The target is alpha-1,3-mannosyl-glycoprotein 4-beta-N-acetylglucosaminyltransferase B-like, from Amniota.

Target sequence, possibly a single domain: MLHKPHVNPPAKVTTSLRIFQDYTLEKVYEGIDCFWAFSPVAGDYILFTFSQPLKAEGYLFRSGNMEHPGDKLYNTTVEVLPAVETELLKDAIGQGDKVNYQTTKDGYLKIGTFDNGIAEDIISPSVGKIQAIRLSIHSNSSVWALLSEIFIKTS

Starting nanobody, numbered sequentially rather than by an antibody scheme: DVQLVESGGGLVQAGGSLRLSCAASGFTFDTYDMYWGRQAPGKGREWVSGISWKGQSIAYASSVKGRFTISRDNAKNTLYLQMNNLKPEDTALYYCVKDKVARTGGNPDDDEYDYWGQGTQVTVSS

A model of the two together, with the target as the first chain:
């Protein structure tokens, strides 16, 4: 019955954050427990690299939980690495709010940001297939970082 | 030189209380996450409780949650552990620990290892 509403696509998970005990990214990615890390500094990241390029329709990342509601991600962007096709998609400007994608030096597209501990949005079809999703942290935090939910929607 | 000097240990009956203090010097205390560790006789080191550099994030090992309270006073460069309702299994050498990474953004002076103090003995009689 109610037990497996969603399974995230297969991915290698990596981070620059210093993980607290064994609260690993794999656990939150699989819905088993939370991810929990010591205070982030600017330049820290969390990276989900998919086993194969895939078309993602949307995402939800929730930080903090009931026990530790203040351990949120702050000043953190959601970025995607398009598989091979990004330059062609950039030429299709005029299709929705993502026409002016900010591109990082290493080829990621900024598609969202955390607000009050949550990052949630639809991913424009114009992005095409993606190889990876990255959460990029742009400032030092006075709190630890706890991710409580990861939901990557594929068709 | 980094120094962490623990105090407040001693012999106490089960159900009793102790307050540990850790006086820190030789580094910028308020830029580091801090934690308490312990080592019981014949066992490995165990993480007990941690607190973020500004005191806003706090965590406890499940074995001490609800009984122990970590705090810090950044003006006095001091870390504390209030231990209530002590049990014989809490008997250990308790260490103040400085995290190896400064939380002031991209600090290149990160140490290779966490720094552990000398410890203070806590003995809980049944």
């Amino acid at each position: 019955m109610l037990h497996k509403p969603h399974v995230n696509p297969p991915a290698k998970v990596t981070t620059s954050l210093r993980i607290f005990q064994d609260y690993t990214l794999e656990k939150v990615y699989e819905g088993i427990d939370c991810f929990w890390a010591f205070s982030p500094v600017a330049g820290d990241y969390i990276l989900f690299t998919f086993s194969q390029p895939l078309k993602a329709e949307g995402y939800l990342f929730r930080s903090g939980n009931m026990e530790h509601p203040g351990d949120k991600l702050y000043n953190t962007t959601v970025e995607v690495l398009p598989a091979v096709e990004t330059e062609l998609l950039k030429d299709a400007i005029g299709q929705g709010d993502k026409v002016n994608y900010q591109t990082t030096k290493d080829g990621y597209l900024k598609i969202g940001t955390f607000d009050n501990g949550i990052a949630e949005d639809i991913i424009s079809p114009s992005v095409g297939k993606i190889q990876a999703i990255r959460l990029s942290i742009h400032s030092n935090s006075s709190v630890w970082a706890l991710l409580s939910e990861i939901f990557i929607k594929t068709s | 030189d980094v120094q962490l000097v623990e105090s407040g240990g001693g012999l106490v009956q089960a159900g009793g209380s102790l307050r540990l203090s850790c006086a820190a010097s030789g580094f910028t205390f308020d830029t580091y996450d801090m934690y308490w560790g312990r080592q019981a006789p014949g066992k490995g080191r165990e993480w007990v409780s941690g607190i973020s550099w500004k005191g806003q994030s706090i965590a406890y090992a499940s074995s001490v949650k609800g009984r122990f309270t970590i705090s810090r006073d950044n003006a006095k460069n001091t870390l504390y552990l209030q231990m209530n309702n002590l049990k014989p299994e809490d008997t250990a050498l308790y260490y103040c620990v400085k995290d190896k990474v400064a939380r002031t953004g991209g600090n290149p002076d990160d140490d290779e290892y966490d720094y552990w103090g000398q410890g203070t003995q806590v003995t809980v009689s049944s």

All structures and binding outcomes here are computational estimates, and none has been measured.

Trial 1. Binder S57, in CDR2, hydrogen-bonds to target D71 and the W144 backbone and rests against V143 and W144. Binder G105, in CDR3, grazes target N140. What does S57D + G105Y do?

Prediction: The variant is predicted to bind far worse, and the starting design remains the current lead. No reliable binding arrangement emerges. Aspartate would put a negative charge beside target D71, a plausible cause, though the tyrosine may contribute.

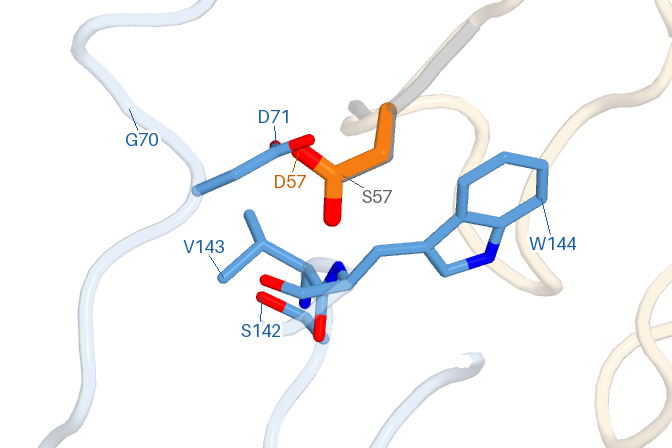
S57D laid onto the earlier pose near target D71 and W144, with the old side chain gray, the new one orange and target residues blue. The close-ups each come from a single predicted structure, whose polar contacts are dashed; only those that persist from model to model count as bonds in the text.

Trial 2. In binder CDR3, K100 lies against target R18 despite their like charges, and G106 has no lasting target contact. How does K100R + G106Y fare?

Prediction: Predicted affinity falls sharply, so the pair is dropped. The model cannot place the binder with confidence. Arginine retains the positive charge near target R18, while replacing glycine may restrict the loop's shape; either could matter.

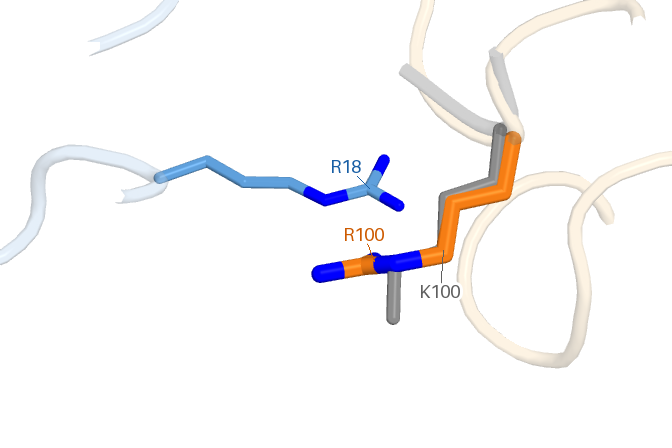
K100R overlaid on the earlier pose beside target R18.

Trial 3. Binder Y35, in CDR1, makes no consistent target contact. Binder R103, in CDR3, lies against target S39 and hydrogen-bonds to its backbone. What follows from Y35F + R103N?

Prediction: The pair is predicted to stabilize the complex, and both mutations enter the current lead. F35 meets target F38, and the N103 backbone hydrogen-bonds to target N140. Binder K100 loses its contact with target R18, and binder D114 loses its salt bridge to it. A new aromatic contact and relief of like-charge repulsion may outweigh the losses, but neither mutation is tested alone.

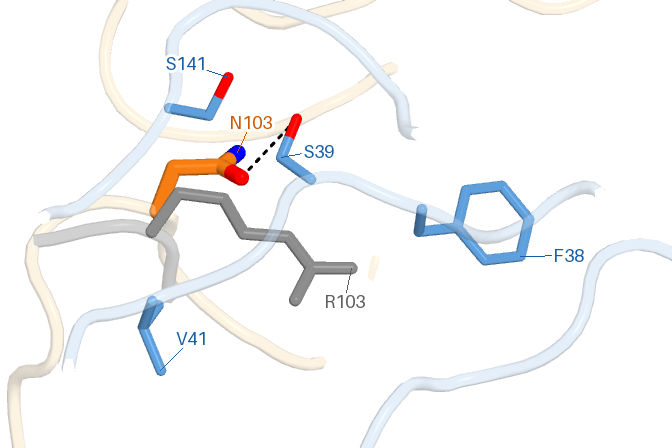
R103N with target F38, S39, V41 and S141.

Trial 4. Binder S52, in CDR2, started out against target W144, hydrogen-bonded to the S142 backbone. Binder N103 has its backbone bond to target N140. What is the effect of S52K + N103R?

Prediction: The variant ranks far worse and is discarded. Its placement on the target is uncertain. The starting design accommodated R103, so suspicion falls on lysine, which may be too long for the space beside target W144.

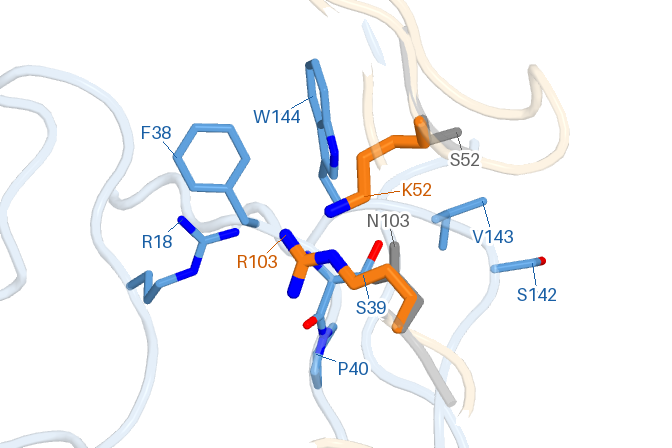
N103R and S52K superimposed on the earlier pose near target S39, S142 and W144.

Trial 5. Binder K54, in CDR2, touches target S142, and binder V101, in CDR3, now rests against target R18. How does K54R + V101Y compare with the current lead?

Prediction: Predicted affinity decreases, and neither mutation is kept. Both larger side chains touch the same target residues as before, so the contacts do not explain the decline.

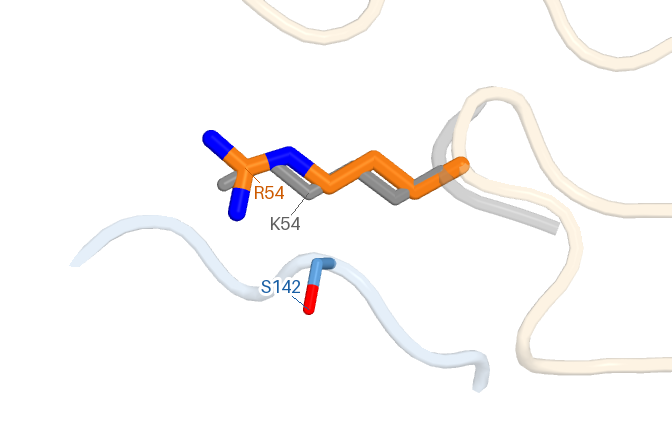
K54R next to target S142.

Trial 6. Binder W53, in CDR2, lies across target S141 and S142 and hydrogen-bonds to the S141 backbone. Binder D99, in CDR3, forms a salt bridge with target R18. What happens with W53A + D99E?

Prediction: The pair is predicted to destabilize the complex greatly, leaving the current lead unchanged. E99 preserves the salt bridge, but A53 makes no lasting contact. Binder K54 also leaves target S142, and binder V101 leaves target R18. Removing the ring probably costs useful packing, although the longer glutamate could also shift CDR3.

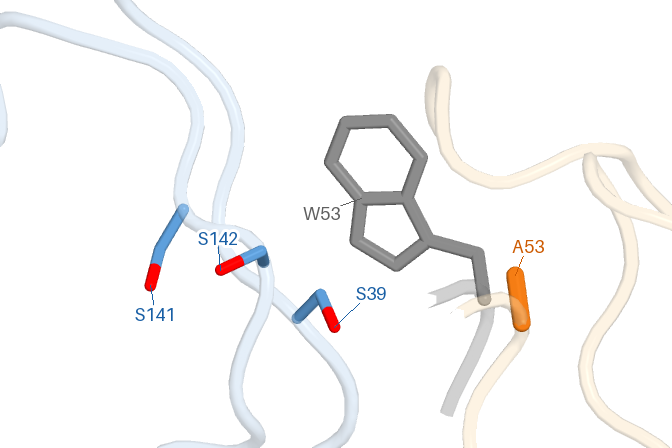
W53A beside target S39, S141 and S142.

Trial 7. Binder S57 bonds to target D71 and the W144 backbone, while binder N103 bonds through its backbone to target N140. Where does S57N + N103L rank?

Prediction: It ranks far worse and is set aside. No dependable model of the complex results. Asparagine is neutral and can hydrogen-bond, but may lack the size and geometry to bridge serine's two partners. The leucine's share is unknown.

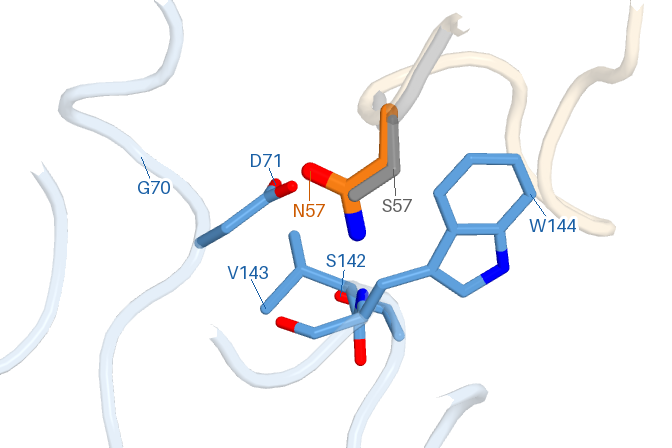
S57N laid onto the earlier pose among target D71, V143 and W144.

Trial 8. Binder W53 contacts target S141 and S142, with a hydrogen bond to the S141 backbone. What does W53F do on its own?

Prediction: Predicted affinity rises, and F53 joins the current lead. Phenylalanine keeps the contact with target S142 but gives up S141, while the backbone of binder I58 gains a hydrogen bond to target H68. The smaller ring may let CDR2 settle more favorably while retaining packing that alanine cannot supply.

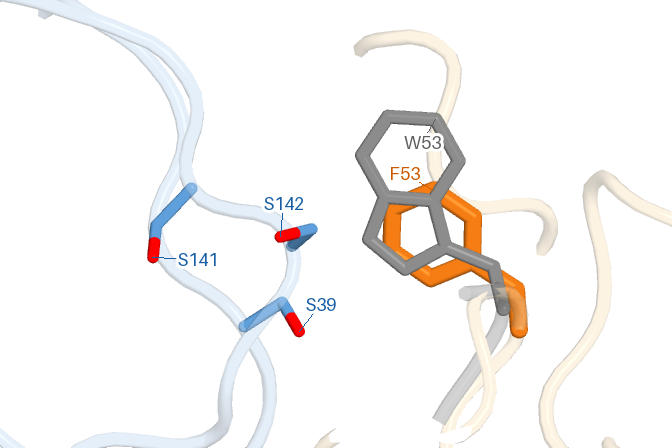
W53F near target S39, S141 and S142.

Trial 9. Binder S52 sits against target W144, and binder D99 pairs with target R18. How does S52G + D99F turn out?

Prediction: This variant is predicted to bind much worse and is not retained. G52 only brushes target W144, and F99 touches target F38 in place of the salt bridge. The bond from binder I58 to target H68 disappears, as does binder V101's contact with target R18. The new aromatic contact apparently cannot repay the combined loss of charge pairing and close packing.

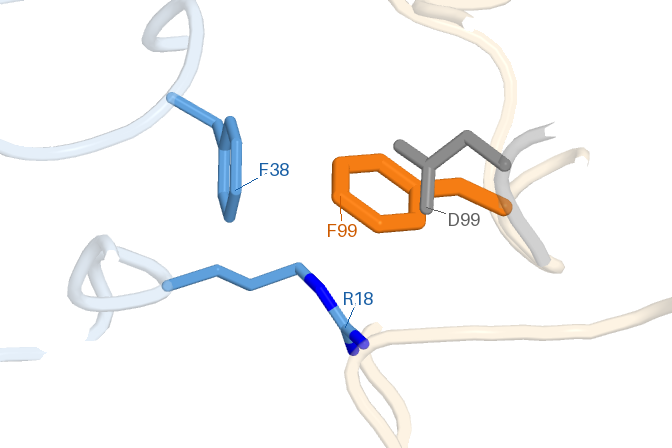
D99F with target R18 and F38.

Trial 10. Binder S57 rests against target W144 and hydrogen-bonds to its backbone and to D71. What is the result of S57E alone?

Prediction: Predicted affinity drops steeply, so serine stays. The binder has no well-defined position on the target. This single mutation shows the sensitivity of position 57. Glutamate probably crowds the site and repels target D71, though charge cannot account for the earlier asparagine variant.

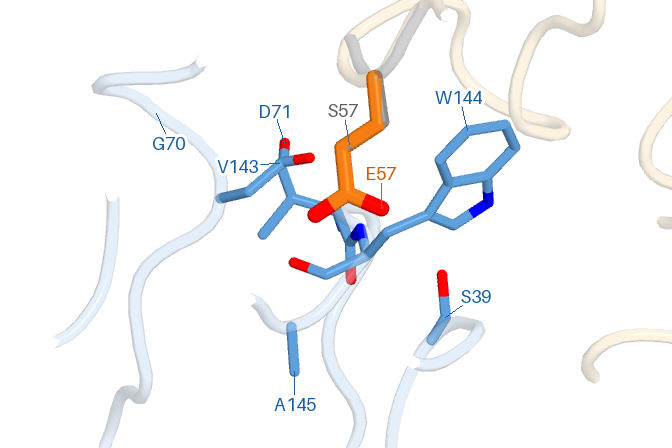
S57E overlaid on the earlier pose near target D71, V143 and W144.

Trial 11. Binder I51, in CDR2, makes only glancing contact with target W144. How does I51F affect the complex?

Prediction: It is predicted to destabilize the complex severely and is dropped. No trustworthy arrangement is found. This position usually points into a nanobody's core, so a ring may distort the support for CDR2 instead of reaching the target.

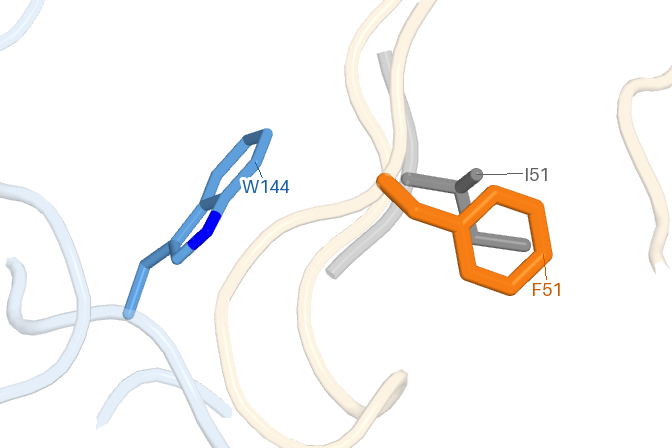
I51F superimposed on the earlier pose, with target W144.

Trial 12. In binder CDR2, G50 scarcely reaches target W144, and the I58 backbone hydrogen-bonds to target H68. What comes of G50I + I58K?

Prediction: Predicted affinity increases, and both mutations pass into the current lead. I50 nestles against target F20, F38 and W144. K58 lacks the backbone bond and only skims target W36, H68 and W144. Binder F35 loses contact with target F38, and binder D33 loses its packing against target W144, though it still hydrogen-bonds there. Isoleucine filling a hydrophobic gap among three rings is the likeliest benefit, but the pair is never separated.

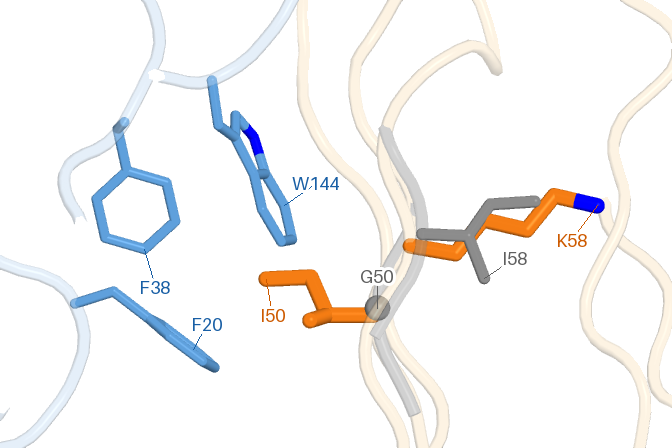
G50I and I58K with target F20, F38 and W144.

Trial 13. Binder S57 retains its bonds to target D71 and W144, while binder N103 now just grazes target S39. How does S57F + N103W fare?

Prediction: The design is predicted to bind far worse, and the current lead stands. The model settles on no convincing complex. Phenylalanine cannot make serine's side-chain hydrogen bonds and probably needs too much room. The tryptophan may add to the problem.

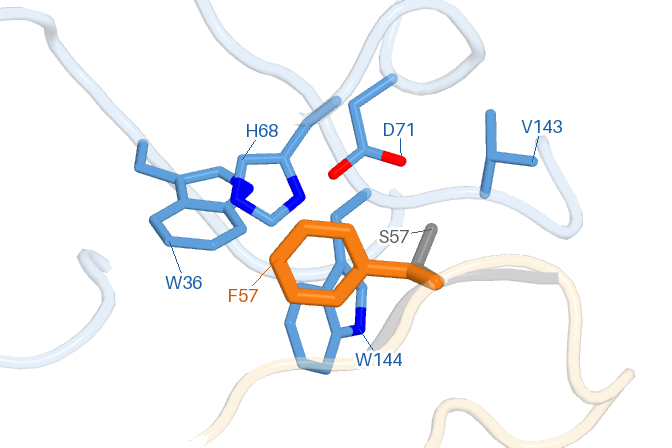
S57F laid onto the earlier pose near target W36, H68, D71 and W144.

Trial 14. Binder F53 lies against target S142, and binder N103 is at the fringe of target S39. What does F53W + N103Y do?

Prediction: It ranks worse, and both mutations are discarded. W53 keeps the contact with target S142 and hydrogen-bonds to target S39, which Y103 also presses against. Added contacts therefore need not raise predicted affinity. The result agrees with the preference for phenylalanine in trial 8, though tyrosine's effect is not isolated.

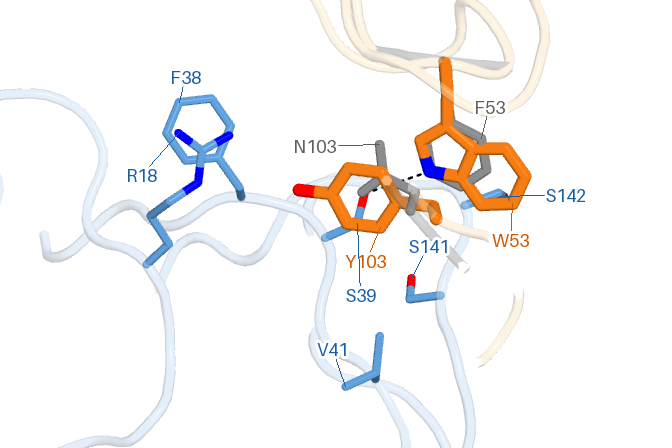
F53W and N103Y near target S39, S141 and S142.

Trial 15. Binder S52 and S57 both lie against target W144, with S57 also bonded to target D71. What is the effect of S52D + S57N?

Prediction: Predicted affinity falls a long way, so both serines remain. The binding arrangement becomes unreliable. Both replacements enlarge side chains in what seems a tight space, and aspartate adds a charge beside an aromatic ring. Either could be responsible.

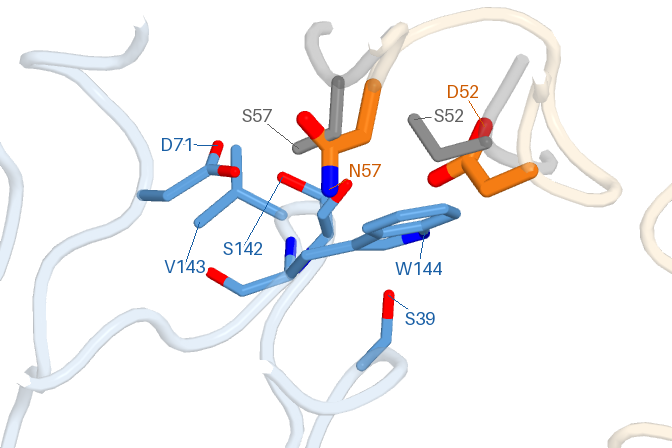
S57N and S52D near target D71, S142 and W144.

Trial 16. Binder I51 has only marginal contact with target W144. Where does I51W rank?

Prediction: It ranks far worse, and isoleucine is retained. As with phenylalanine here, the binder cannot be placed with confidence. Both results suggest that aromatic bulk disturbs the nanobody's own packing.

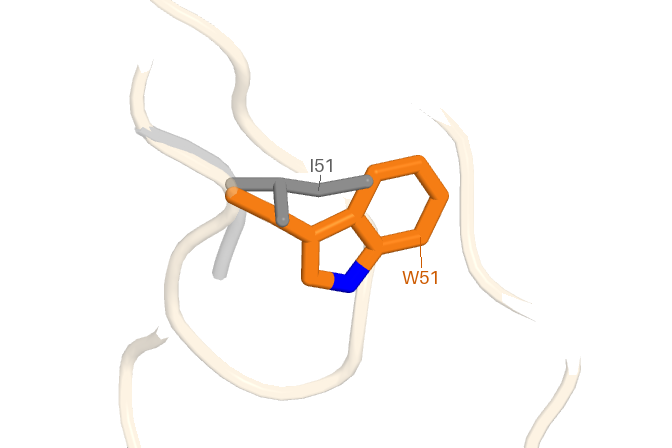
I51W overlaid on the earlier pose, with no target residue close enough to be drawn.

Trial 17. Binder V101 rests against target R18, and binder N103 brushes target S39. What happens with V101I + N103Q?

Prediction: The pair is predicted to bind worse and is not carried forward. I101 still touches target R18, while Q103 only skims target S39 and V41. Each side chain gains a carbon without a substantial new contact, and the contacts offer no clear reason for the decline.

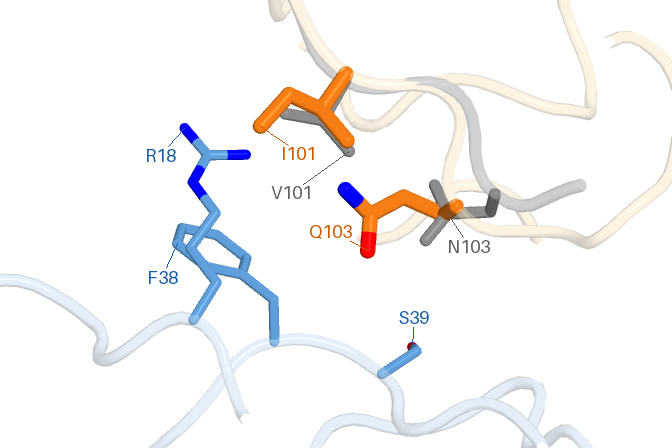
V101I and N103Q with target R18, F38 and S39.

Trial 18. Binder A59, in CDR2, fits against target F20, W36 and W144. How does A59G compare with the current lead?

Prediction: Predicted affinity decreases greatly, so alanine stays. G59 loses target F20 and hardly reaches W36 and W144. Removing one methyl group probably leaves a cavity among the rings, and glycine may also loosen the backbone.

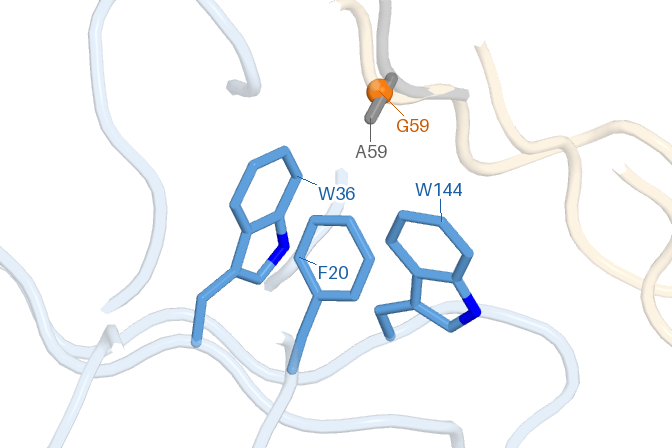
A59G among target F20, W36 and W144.

The best design overall comes from trial 12 and carries Y35F + G50I + W53F + I58K + R103N. It is predicted to bind far better than the starting nanobody, with a confidently modelled interface.

Final sequence: DVQLVESGGGLVQAGGSLRLSCAASGFTFDTYDMFWGRQAPGKGREWVSIISFKGQSKAYASSVKGRFTISRDNAKNTLYLQMNNLKPEDTALYYCVKDKVANTGGNPDDDEYDYWGQGTQVTVSS

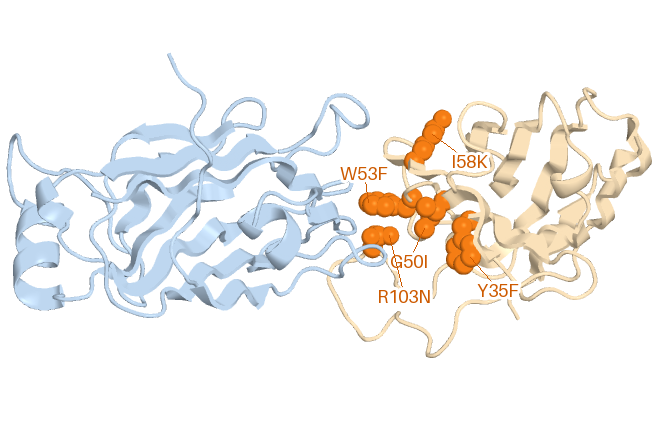
The whole final complex, with the target pale blue, the binder pale orange and side chains that differ from the start as orange spheres.

The predictions favor a binder whose CDR2 fits closely around target W144 and the nearby aromatic residues F20, W36 and F38. Compact hydrophobic side chains suit this patch: isoleucine at binder position 50 and alanine at 59. Binder S57 supplies a small hydroxyl-bearing residue between target D71 and the W144 backbone, and binder S52 fits against W144. Along the target loop containing S142, phenylalanine is preferred to tryptophan at binder position 53, with binder K54 and Q56 adding contacts.

Around this center, binder D99 provides a negative charge for target R18, with V101 alongside. Binder D33 hydrogen-bonds to target W144. In the binder framework, W47 meets target F20 and Q21, and K65 forms a salt bridge with target E67. These last three binder positions are never varied, so their importance is inferred from contacts alone.

The predictions argue most directly against aromatic rings at binder position 51, glycine at 59 and glutamate at 57. Every other variant that replaces S57, and every one that replaces S52 or D99, also ranks far worse, although each carries a second mutation. Added bulk appears useful where there is a hydrophobic gap to fill, as at binder position 50, whereas no variant that enlarges 54, 101 or N103 is predicted to bind better.